The target was a DUF3227 domain-containing protein from a Candidatus Bathyarchaeota archaeon, possibly a single domain of it. The site was a largely helical surface that mixed hydrophobic side chains with lysines and included a short loop.

Target sequence: MTETEKLFNNILIEAIDEGLLILSESGREVVYSHLHNYYGLKKEDIPKNLATFLNCIRKIFGSGAFVIEKAIIKTLYKKLD

Starting antibody Fv: VH: QVQLVQSGAEVKKPGSSVKVSCKASGGSISNDAISWVRQAPGQGLEWMGWIFINSGFANYAQKFQGRVIITADESSNTAYMELNSLKSEDTAVYYCAKVKYEDDDGDLDGYTAYIDIWGQGTMVTVSS VL: DIVLTQTPLSLPVSLGDQASISCRSSQSLQNSSGISYLHWYLQKPGQSPKLLIYKASTRFSGVPDRFSGSGSGTDFTLKISRVEAEDLGVYFCSQMTDLKPITFGAGTKLELK

This is the structural model for those sequences.
């Protein structure tokens, strides 16, 4: 149970990390910096605070946020196959 | 209806910088991305970068990385593009352009992205 | 980067002719739902570009129905059924997939013979 949660959380973090690469490496780091500076969350905190992370993305990208959300979800499904 | 109005033409010397403004009127661009695209005389269109107005998050084409700075002032509904270390090949018309992102059908890959509004263009001439 | 190749680069016509412009992408622009992220713009002399067609075949608001777009994946066509004087200028195809760099074709100049 705890091992299963740790595995899923690691896969989710990987999917977020890779999905954000559509912004470039520097763009990804700006997102993580924004998350930390305005919401007090580190990358490791995202699985327990997913709604807050998605709100952060929506604040940064406005109408373009769903593009990033879809890239993350697509990467996640690929990893869970 | 939103219109994008750019600052006037500029004549610059090599090695200097230029900053072009792009002000929206007739509506807010806070929830939008603005791209900057240039066109050298007799040439095609070249994308330089974009900015999301409400966050100030910007990203640049690799060719311009380190020379271009794209910023926004959400309160004045204005985006800016600054190009540094100007060379004669930077002579071009510079356009700002509004990017529209829509979730076209709500599925995993279904979305629409296109440019719906262009500014009038700003001629920047770099001559020695 | 995704390269867009337009043909022809110059298209001389008489008014009333049918015109056809091709755009080929170095990569598929089609998503899993069948939507292709290929757009067409017209730049009239002395003007900024204006959107004509988005998603390969959808006419933008106010664009006459003599303009039609077709194709999917890597091969796209813009057709003008009867060329009018206001249609003269340079036509560009463009792609905007995800938040990746926007790219443009080199342009096709539609001009009178």
């Amino acid at each position: 149970m705890t091992e299963t949660e740790k595995l899923f959380n690691n896969i989710l973090i990987e999917a977020i990390d890779e999905g954000l690469l559509i912004l470039s490496e520097s763009g990804r780091e700006v997102v993580y910096s924004h998350l930390h500076n305005y919401y007090g969350l580190k990358k490791e905190d995202i699985p327990k605070n997913l709604a807050t992370f998605l709100n952060c993305i929506r604040k940064i990208f406005g109408s373009g946020a769903f593009v990033i959300e879809k890239a993350i979800i697509k990467t996640l499904y690929k990893k869970l196959d | 209806q939103v219109q994008l109005v750019q600052s006037g033409a500029e004549v610059k010397k090599p090695g200097s910088s230029v900053k072009v403004s792009c002000k929206a009127s007739g509506g807010s661009i806070s929830n939008d991305a603005i791209s900057w695209v240039r066109q050298a005389p007799g040439q095609g269109l070249e994308w330089m970068g974009w900015i999301f107005i409400n966050s100030g998050f910007a990203n640049y084409a690799q060719k311009f990385q380190g020379r271009v700075i794209i910023t926004a002032d959400e309160s004045s509904n204005t985006a800016y593009m600054e190009l540094n270390s100007l060379k004669s090949e930077d002579t071009a018309v510079y356009y700002c352009a509004k990017v529209k992102y829509e979730d076209d059908d709500g599925d995993l890959d279904g979305y629409t992205a296109y440019i719906d509004i262009w500014g009038q263009g700003t001629m920047v001439t770099v001559s020695s | 980067d995704i390269v867009l190749t337009q043909t022809p680069l110059s298209l001389p016509v008489s008014l009333g002719d049918q015109a056809s412009i091709s755009c080929r992408s170095s990569q598929s622009l089609q998503n899993s739902s069948g939507i292709s992220y290929l757009h067409w713009y017209l730049q009239k002399p002395g003007q900024s570009p204006k959107l004509l067609i988005y998603k390969a075949s959808t006419r933008f608001s106010g664009v006459p129905d003599r303009f039609s777009g077709s194709g999917s994946g890597t091969d796209f066509t813009l057709k003008i059924s009867r060329v009018e004087a206001e249609d003269l200028g340079v036509y560009f195809c463009s792609q905007m997939t995800d938040l990746k760099p926007i790219t443009f074709g080199a342009g096709t100049k539609l001009e009178l013979k």

Heavy- and light-chain residues are prefixed H: and L:, target residues have no prefix, and numbering is sequential along each chain. All structures and outcomes reflect a computed view of the interface rather than laboratory measurement. Each candidate was compared with the parent sequence, the best design up to that point.

## Candidate 1

H:Y101W, in CDR-H3, was favored by the calculation and entered the parent sequence. Tryptophan lay against S63, G64, F66 and V67, as tyrosine had, and its larger ring may have covered this mostly nonpolar patch more fully. Elsewhere, L:L99 traded L23 for V67, and H:F57 lost contact with I60.

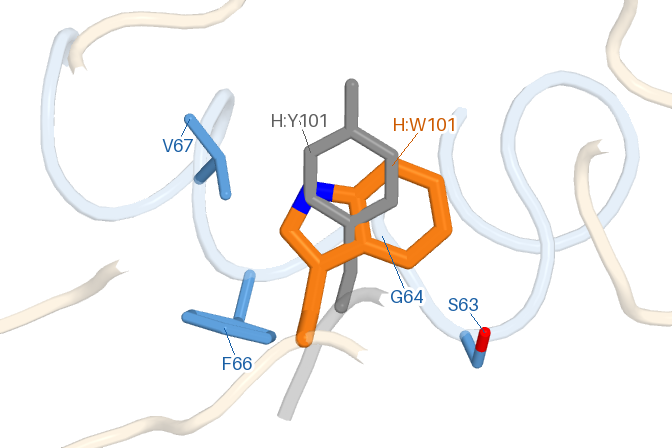
H:Y101W beside S63, G64, F66 and V67, with the old side chain gray, the new one orange and target residues blue. Throughout, dashed lines are the polar contacts of just the one model drawn; the discussion ignores those that don't recur across predictions.

## Candidate 2

With H:N54W, in CDR-H2, the modelled interface deteriorated sharply. Asparagine had hydrogen-bonded to the K59 backbone, whereas the variant could not be placed reliably on the target. A bulky indole probably could not reproduce that close polar contact.

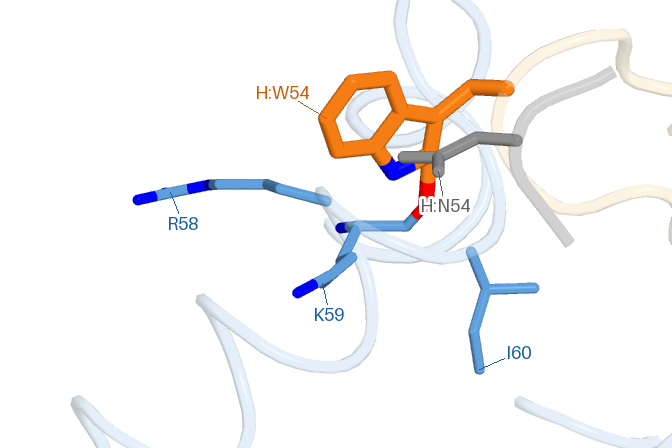
H:N54W near R58, K59 and I60.

## Candidate 3

H:N31H and H:D32Q in CDR-H1, with H:F52I and H:N54W in CDR-H2, were strongly disfavored. No dependable binding mode emerged. The original residues had met G62 and S63, S63, F61 and K59, respectively. H:N54W had caused a similar loss alone, so little could be inferred about the others.

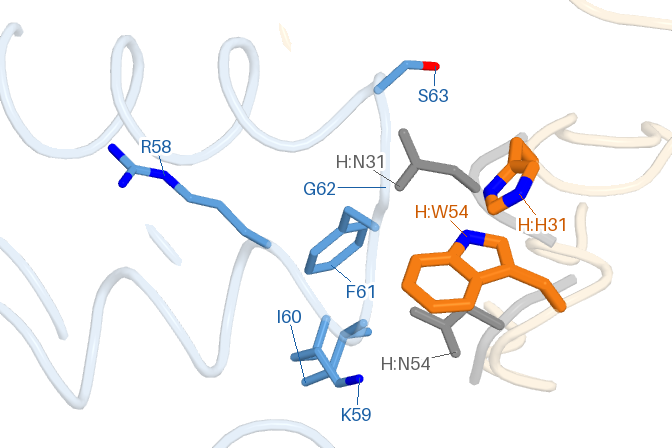
H:N54W and H:N31H along target residues R58 to S63.

## Candidate 4

L:M96L, in CDR-L3, left the calculation essentially unchanged and was not kept. Neither hydrophobic side chain made a lasting target contact, although L:L99 regained L23.

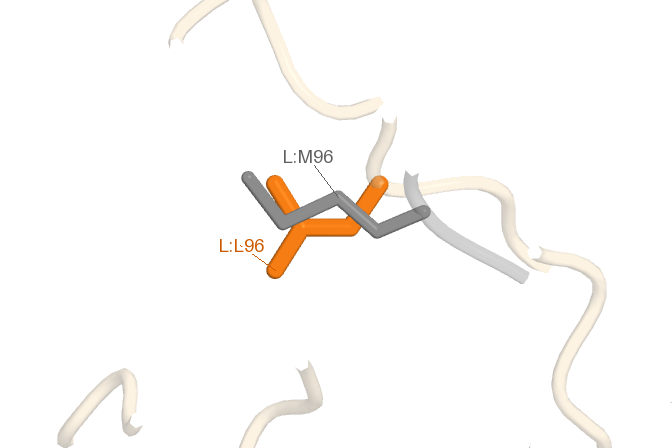
L:M96L, with no target residue close enough to be drawn.

## Candidate 5

On its own, H:N31H was computed to be unfavorable. The backbone hydrogen bonds with S63 survived, but packing against G62 disappeared. The compact asparagine apparently fitted this target loop better than an imidazole ring.

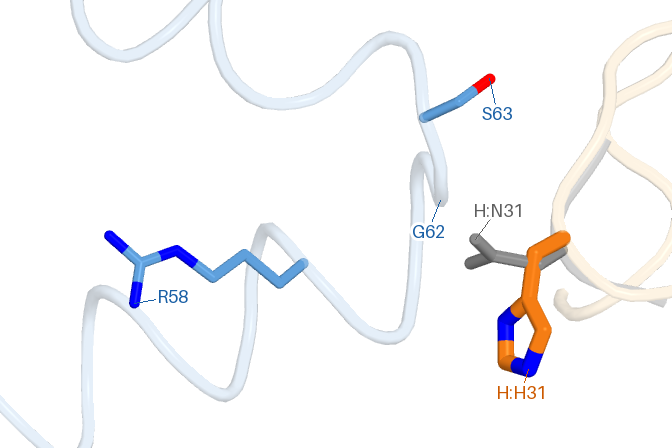
H:N31H near R58, G62 and S63.

## Candidate 6

The calculation strongly disfavored H:N31K, H:D109E, H:Y111R and L:L99I together. The binder's placement became uncertain. In the parent sequence, H:N31 had engaged G62 and S63, H:D109 had grazed K74, H:Y111 had covered F66 and V67, and L:L99 had met V67 and I68. Added positive charge may have suited this lysine-bearing surface poorly, but no edit was isolated.

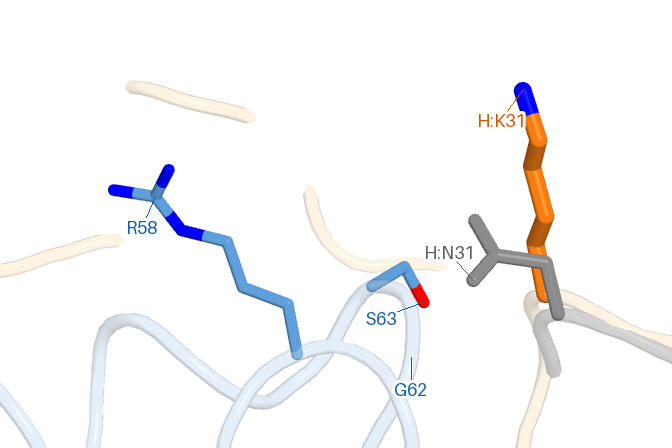
H:N31K near R58, G62 and S63, with the variant laid onto the earlier design's pose.

## Candidate 7

The modelled interface deteriorated with H:Y111L, in CDR-H3. Leucine still reached F66 and V67, while H:N31 lost its packing against G62. A flat aromatic ring may have complemented F66 better than an aliphatic side chain.

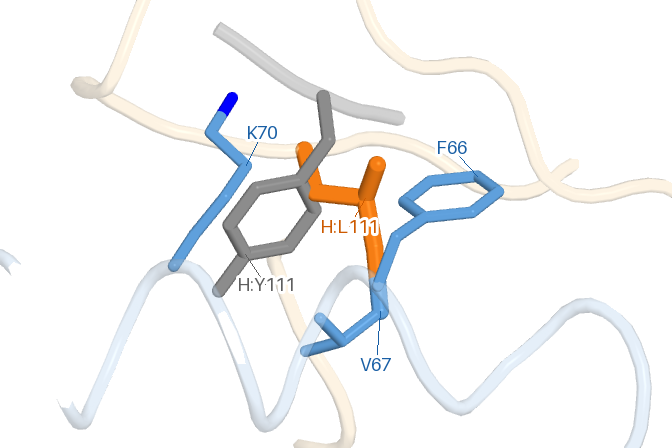
H:Y111L beside F66, V67 and K70.

## Candidate 8

H:F57Q, in CDR-H2, was disfavored. Phenylalanine had rested against L23, G27, V30 and F61, whereas glutamine only brushed V30, I60 and F61. A polar amide was probably a poor match for this hydrophobic surface.

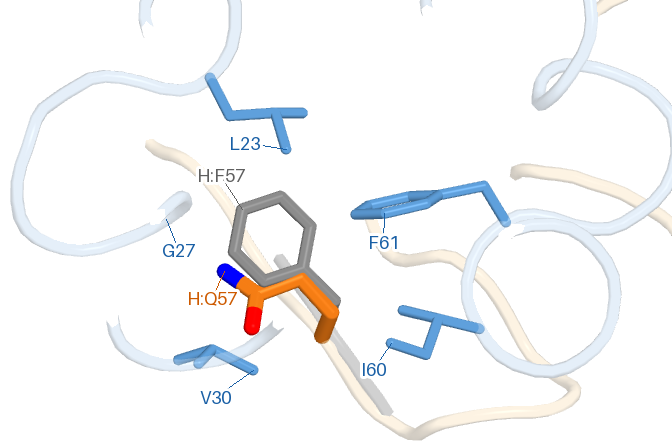
H:F57Q among L23, G27, V30, I60 and F61.

## Candidate 9

H:Y111V was computed to be unfavorable. Valine retained F66 and V67 and added K70, but H:W101 lost contact with F66. As with leucine, the result suggested that hydrophobicity alone did not replace the tyrosine ring.

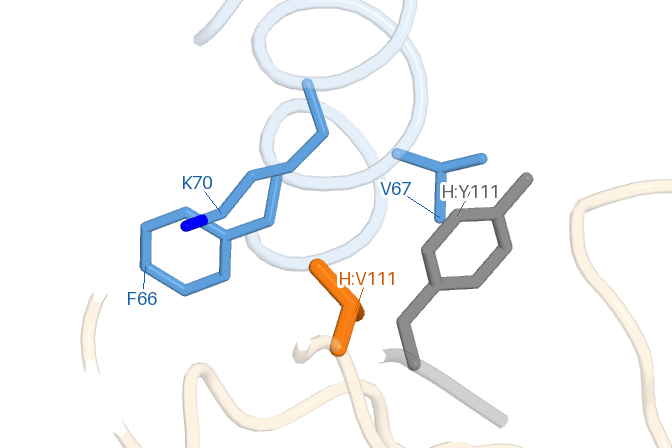
H:Y111V beside F66, V67 and K70.

## Candidate 10

H:G110A, in CDR-H3, was computed to be about neutral, and the parent sequence kept glycine. The hydrogen bond to K70 persisted. Because it came from the binder's backbone, an added methyl group presumably mattered little.

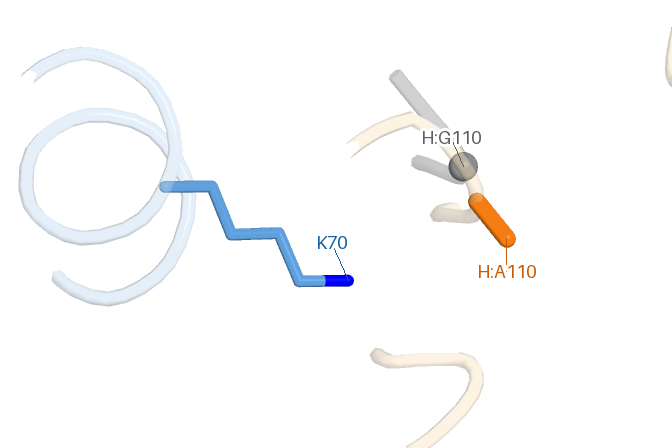
H:G110A next to K70.

## Candidate 11

L:L99D, in CDR-L3, proved highly unfavorable in the calculation. Leucine had nestled against V67 and I68, and with aspartate no trustworthy complex was predicted. Burying a carboxylate against these nonpolar side chains would probably be costly.

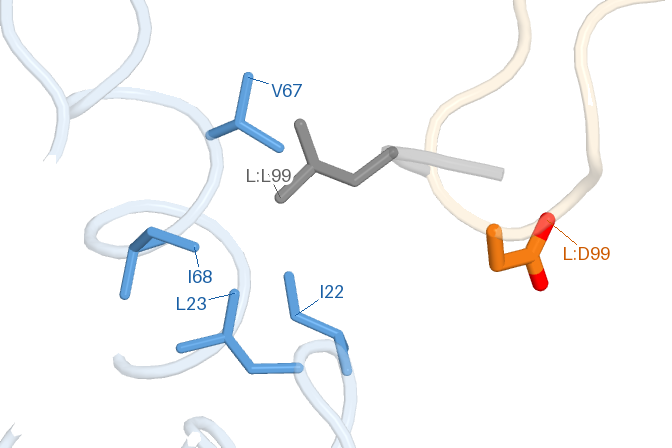
L:L99D near I22, L23, V67 and I68, with the variant laid onto the earlier design's pose.

## Candidate 12

H:D103E, H:L108S, H:D109N and L:L99N were strongly disfavored as a set. The binding mode was unresolved. H:D103 had touched F66 and formed a salt bridge with K70, H:L108 had lain along I73, K74 and Y77, and H:D109 had grazed K74. Making both H:L108 and L:L99 polar plausibly removed hydrophobic anchors, although the effects could not be separated.

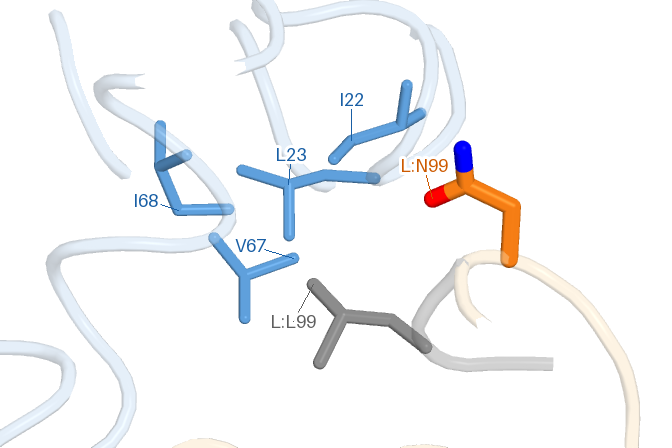
L:L99N near I22, L23, V67 and I68, with the variant laid onto the earlier design's pose.

## Candidate 13

With H:F57L, H:W101F, L:T97I and L:D98G, the modelled interface improved, and all four edits passed into the parent sequence. H:L57 kept V30 and F61 and exchanged L23 and G27 for H34 and I60, remaining hydrophobic where glutamine had not. H:F101 retained S63, G64 and F66 but released V67.

Both edited CDR-L3 positions, previously without steady contacts, now brushed I22, and L:G98 also grazed V67. L:L99 gained L23 and F61 while losing V67, and H:D109 settled against K74. No single edit could be credited.

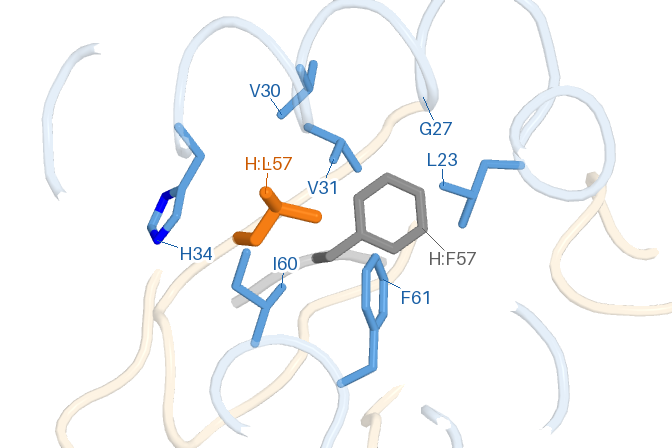
H:F57L among L23, G27, V30, V31, H34, I60 and F61.

## Candidate 14

Combining H:F52N, H:L57V, H:F101N and H:L108Y was computed to be very unfavorable. The binder had no well-defined position. The replaced side chains had all provided packing, from the F61 region through F66 to Y77. Exchanging two aromatic rings for amides may have contributed, as may the size changes at H:57 and H:108.

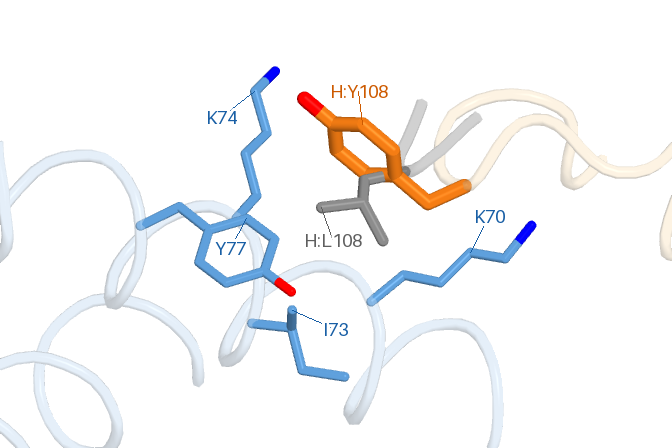
H:L108Y near K70, I73, K74 and Y77, with the variant laid onto the earlier design's pose.

## Candidate 15

The modelled interface deteriorated severely with H:S55N, in CDR-H2. Serine had fitted against I60 and hydrogen-bonded to its backbone, and the variant yielded no reliable arrangement. Asparagine, though also polar, was probably too large or wrongly shaped for that bond.

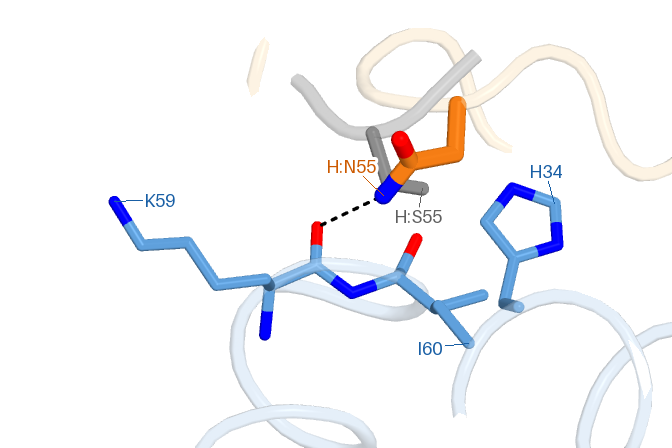
H:S55N near H34, K59 and I60.

## Candidate 16

The calculation disfavored H:G110R, H:Y111T, L:I97V and L:K100R together. H:R110 preserved the backbone bond to K70, but H:T111 held only V67, losing F66. L:V97 no longer brushed I22, and L:R100 lost the lysine's packing and backbone hydrogen bond with I22. Elsewhere, H:L57 lost H34 and L:L99 traded F61 for V67. The result fitted the earlier preference for H:Y111 without isolating it.

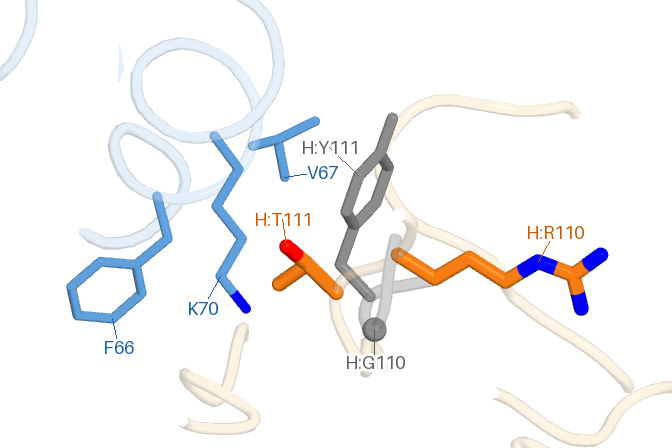
H:Y111T and H:G110R near F66, V67 and K70.

## Candidate 17

H:F52Y, H:D103I, H:Y111I and L:P101W were heavily disfavored. The predicted placement was again unreliable. Isoleucine could supply neither the H:D103 salt bridge to K70 nor the H:Y111 ring against F66, which offered possible explanations. Effects of the added hydroxyl at H:52, beside F61, and of bulk at the previously noncontacting L:101 remained unknown.

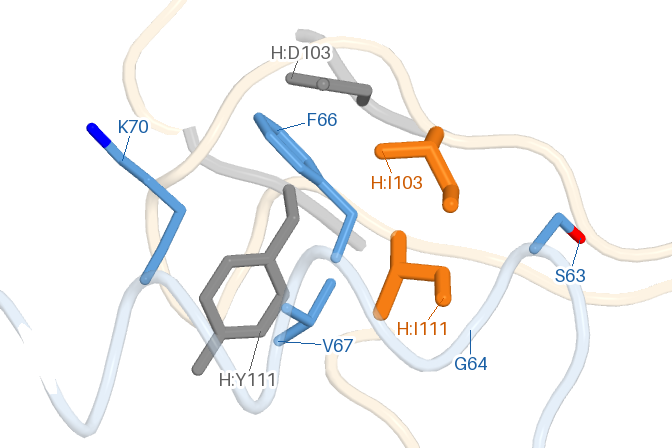
H:D103I and H:Y111I near S63, G64, F66, V67 and K70.

## Candidate 18

H:V99I, in CDR-H3, was strongly favored by the calculation and was retained. Neither valine nor isoleucine made steady contact with the target, and the one gain was H:N59 packing against S26. The contacts did not explain so large an improvement, though the extra carbon may have supported the loop from within.

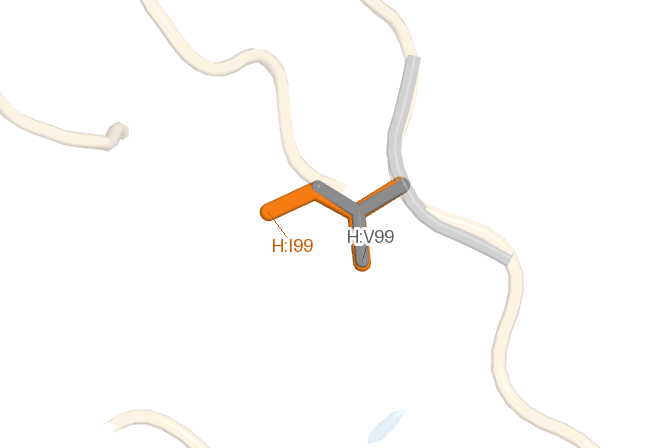
H:V99I, with no target residue close enough to be drawn.

## Final design and target preferences

Candidate 18 was the best overall, strongly favored over the start and with a confidently predicted interface. It carried H:F57L, H:V99I, H:Y101F, L:T97I and L:D98G.

Final sequence: VH: QVQLVQSGAEVKKPGSSVKVSCKASGGSISNDAISWVRQAPGQGLEWMGWIFINSGLANYAQKFQGRVIITADESSNTAYMELNSLKSEDTAVYYCAKIKFEDDDGDLDGYTAYIDIWGQGTMVTVSS VL: DIVLTQTPLSLPVSLGDQASISCRSSQSLQNSSGISYLHWYLQKPGQSPKLLIYKASTRFSGVPDRFSGSGSGTDFTLKISRVEAEDLGVYFCSQMIGLKPITFGAGTKLELK

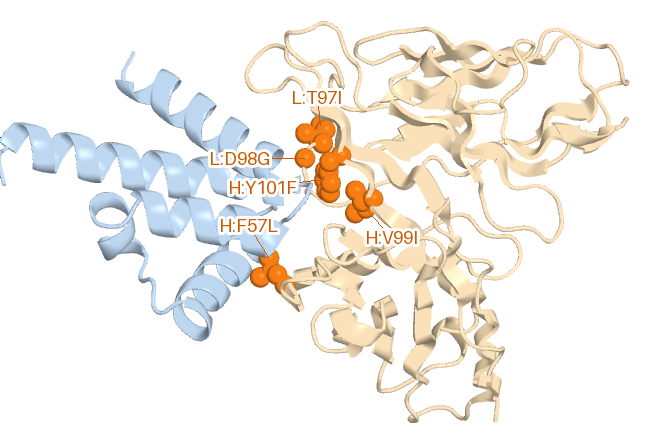
The whole final complex, with the target pale blue, the binder pale orange and side chains that differ from the start as orange spheres.

The predictions favored hydrophobic side chains at H:57, against V30, V31, H34, I60 and F61, and at L:99, against L23 and F61. Around F66, they favored aromatic rings at H:101 and H:111. Along K59 to S63, they preferred the compact polar residues H:N31, H:N54 and H:S55. Away from direct contact, they preferred isoleucine to valine at H:99.

Other final contacts were never tested individually. These included H:F52 against F61, H:L108 against I73 and Y77, salt bridges from H:D103 to K70 and H:D109 to K74, and the backbone bond between L:K100 and I22.

The predictions argued against enlarging H:31, H:54 or H:55, placing a polar amide at H:57 or an acid at L:99, and replacing H:Y111 with an aliphatic side chain.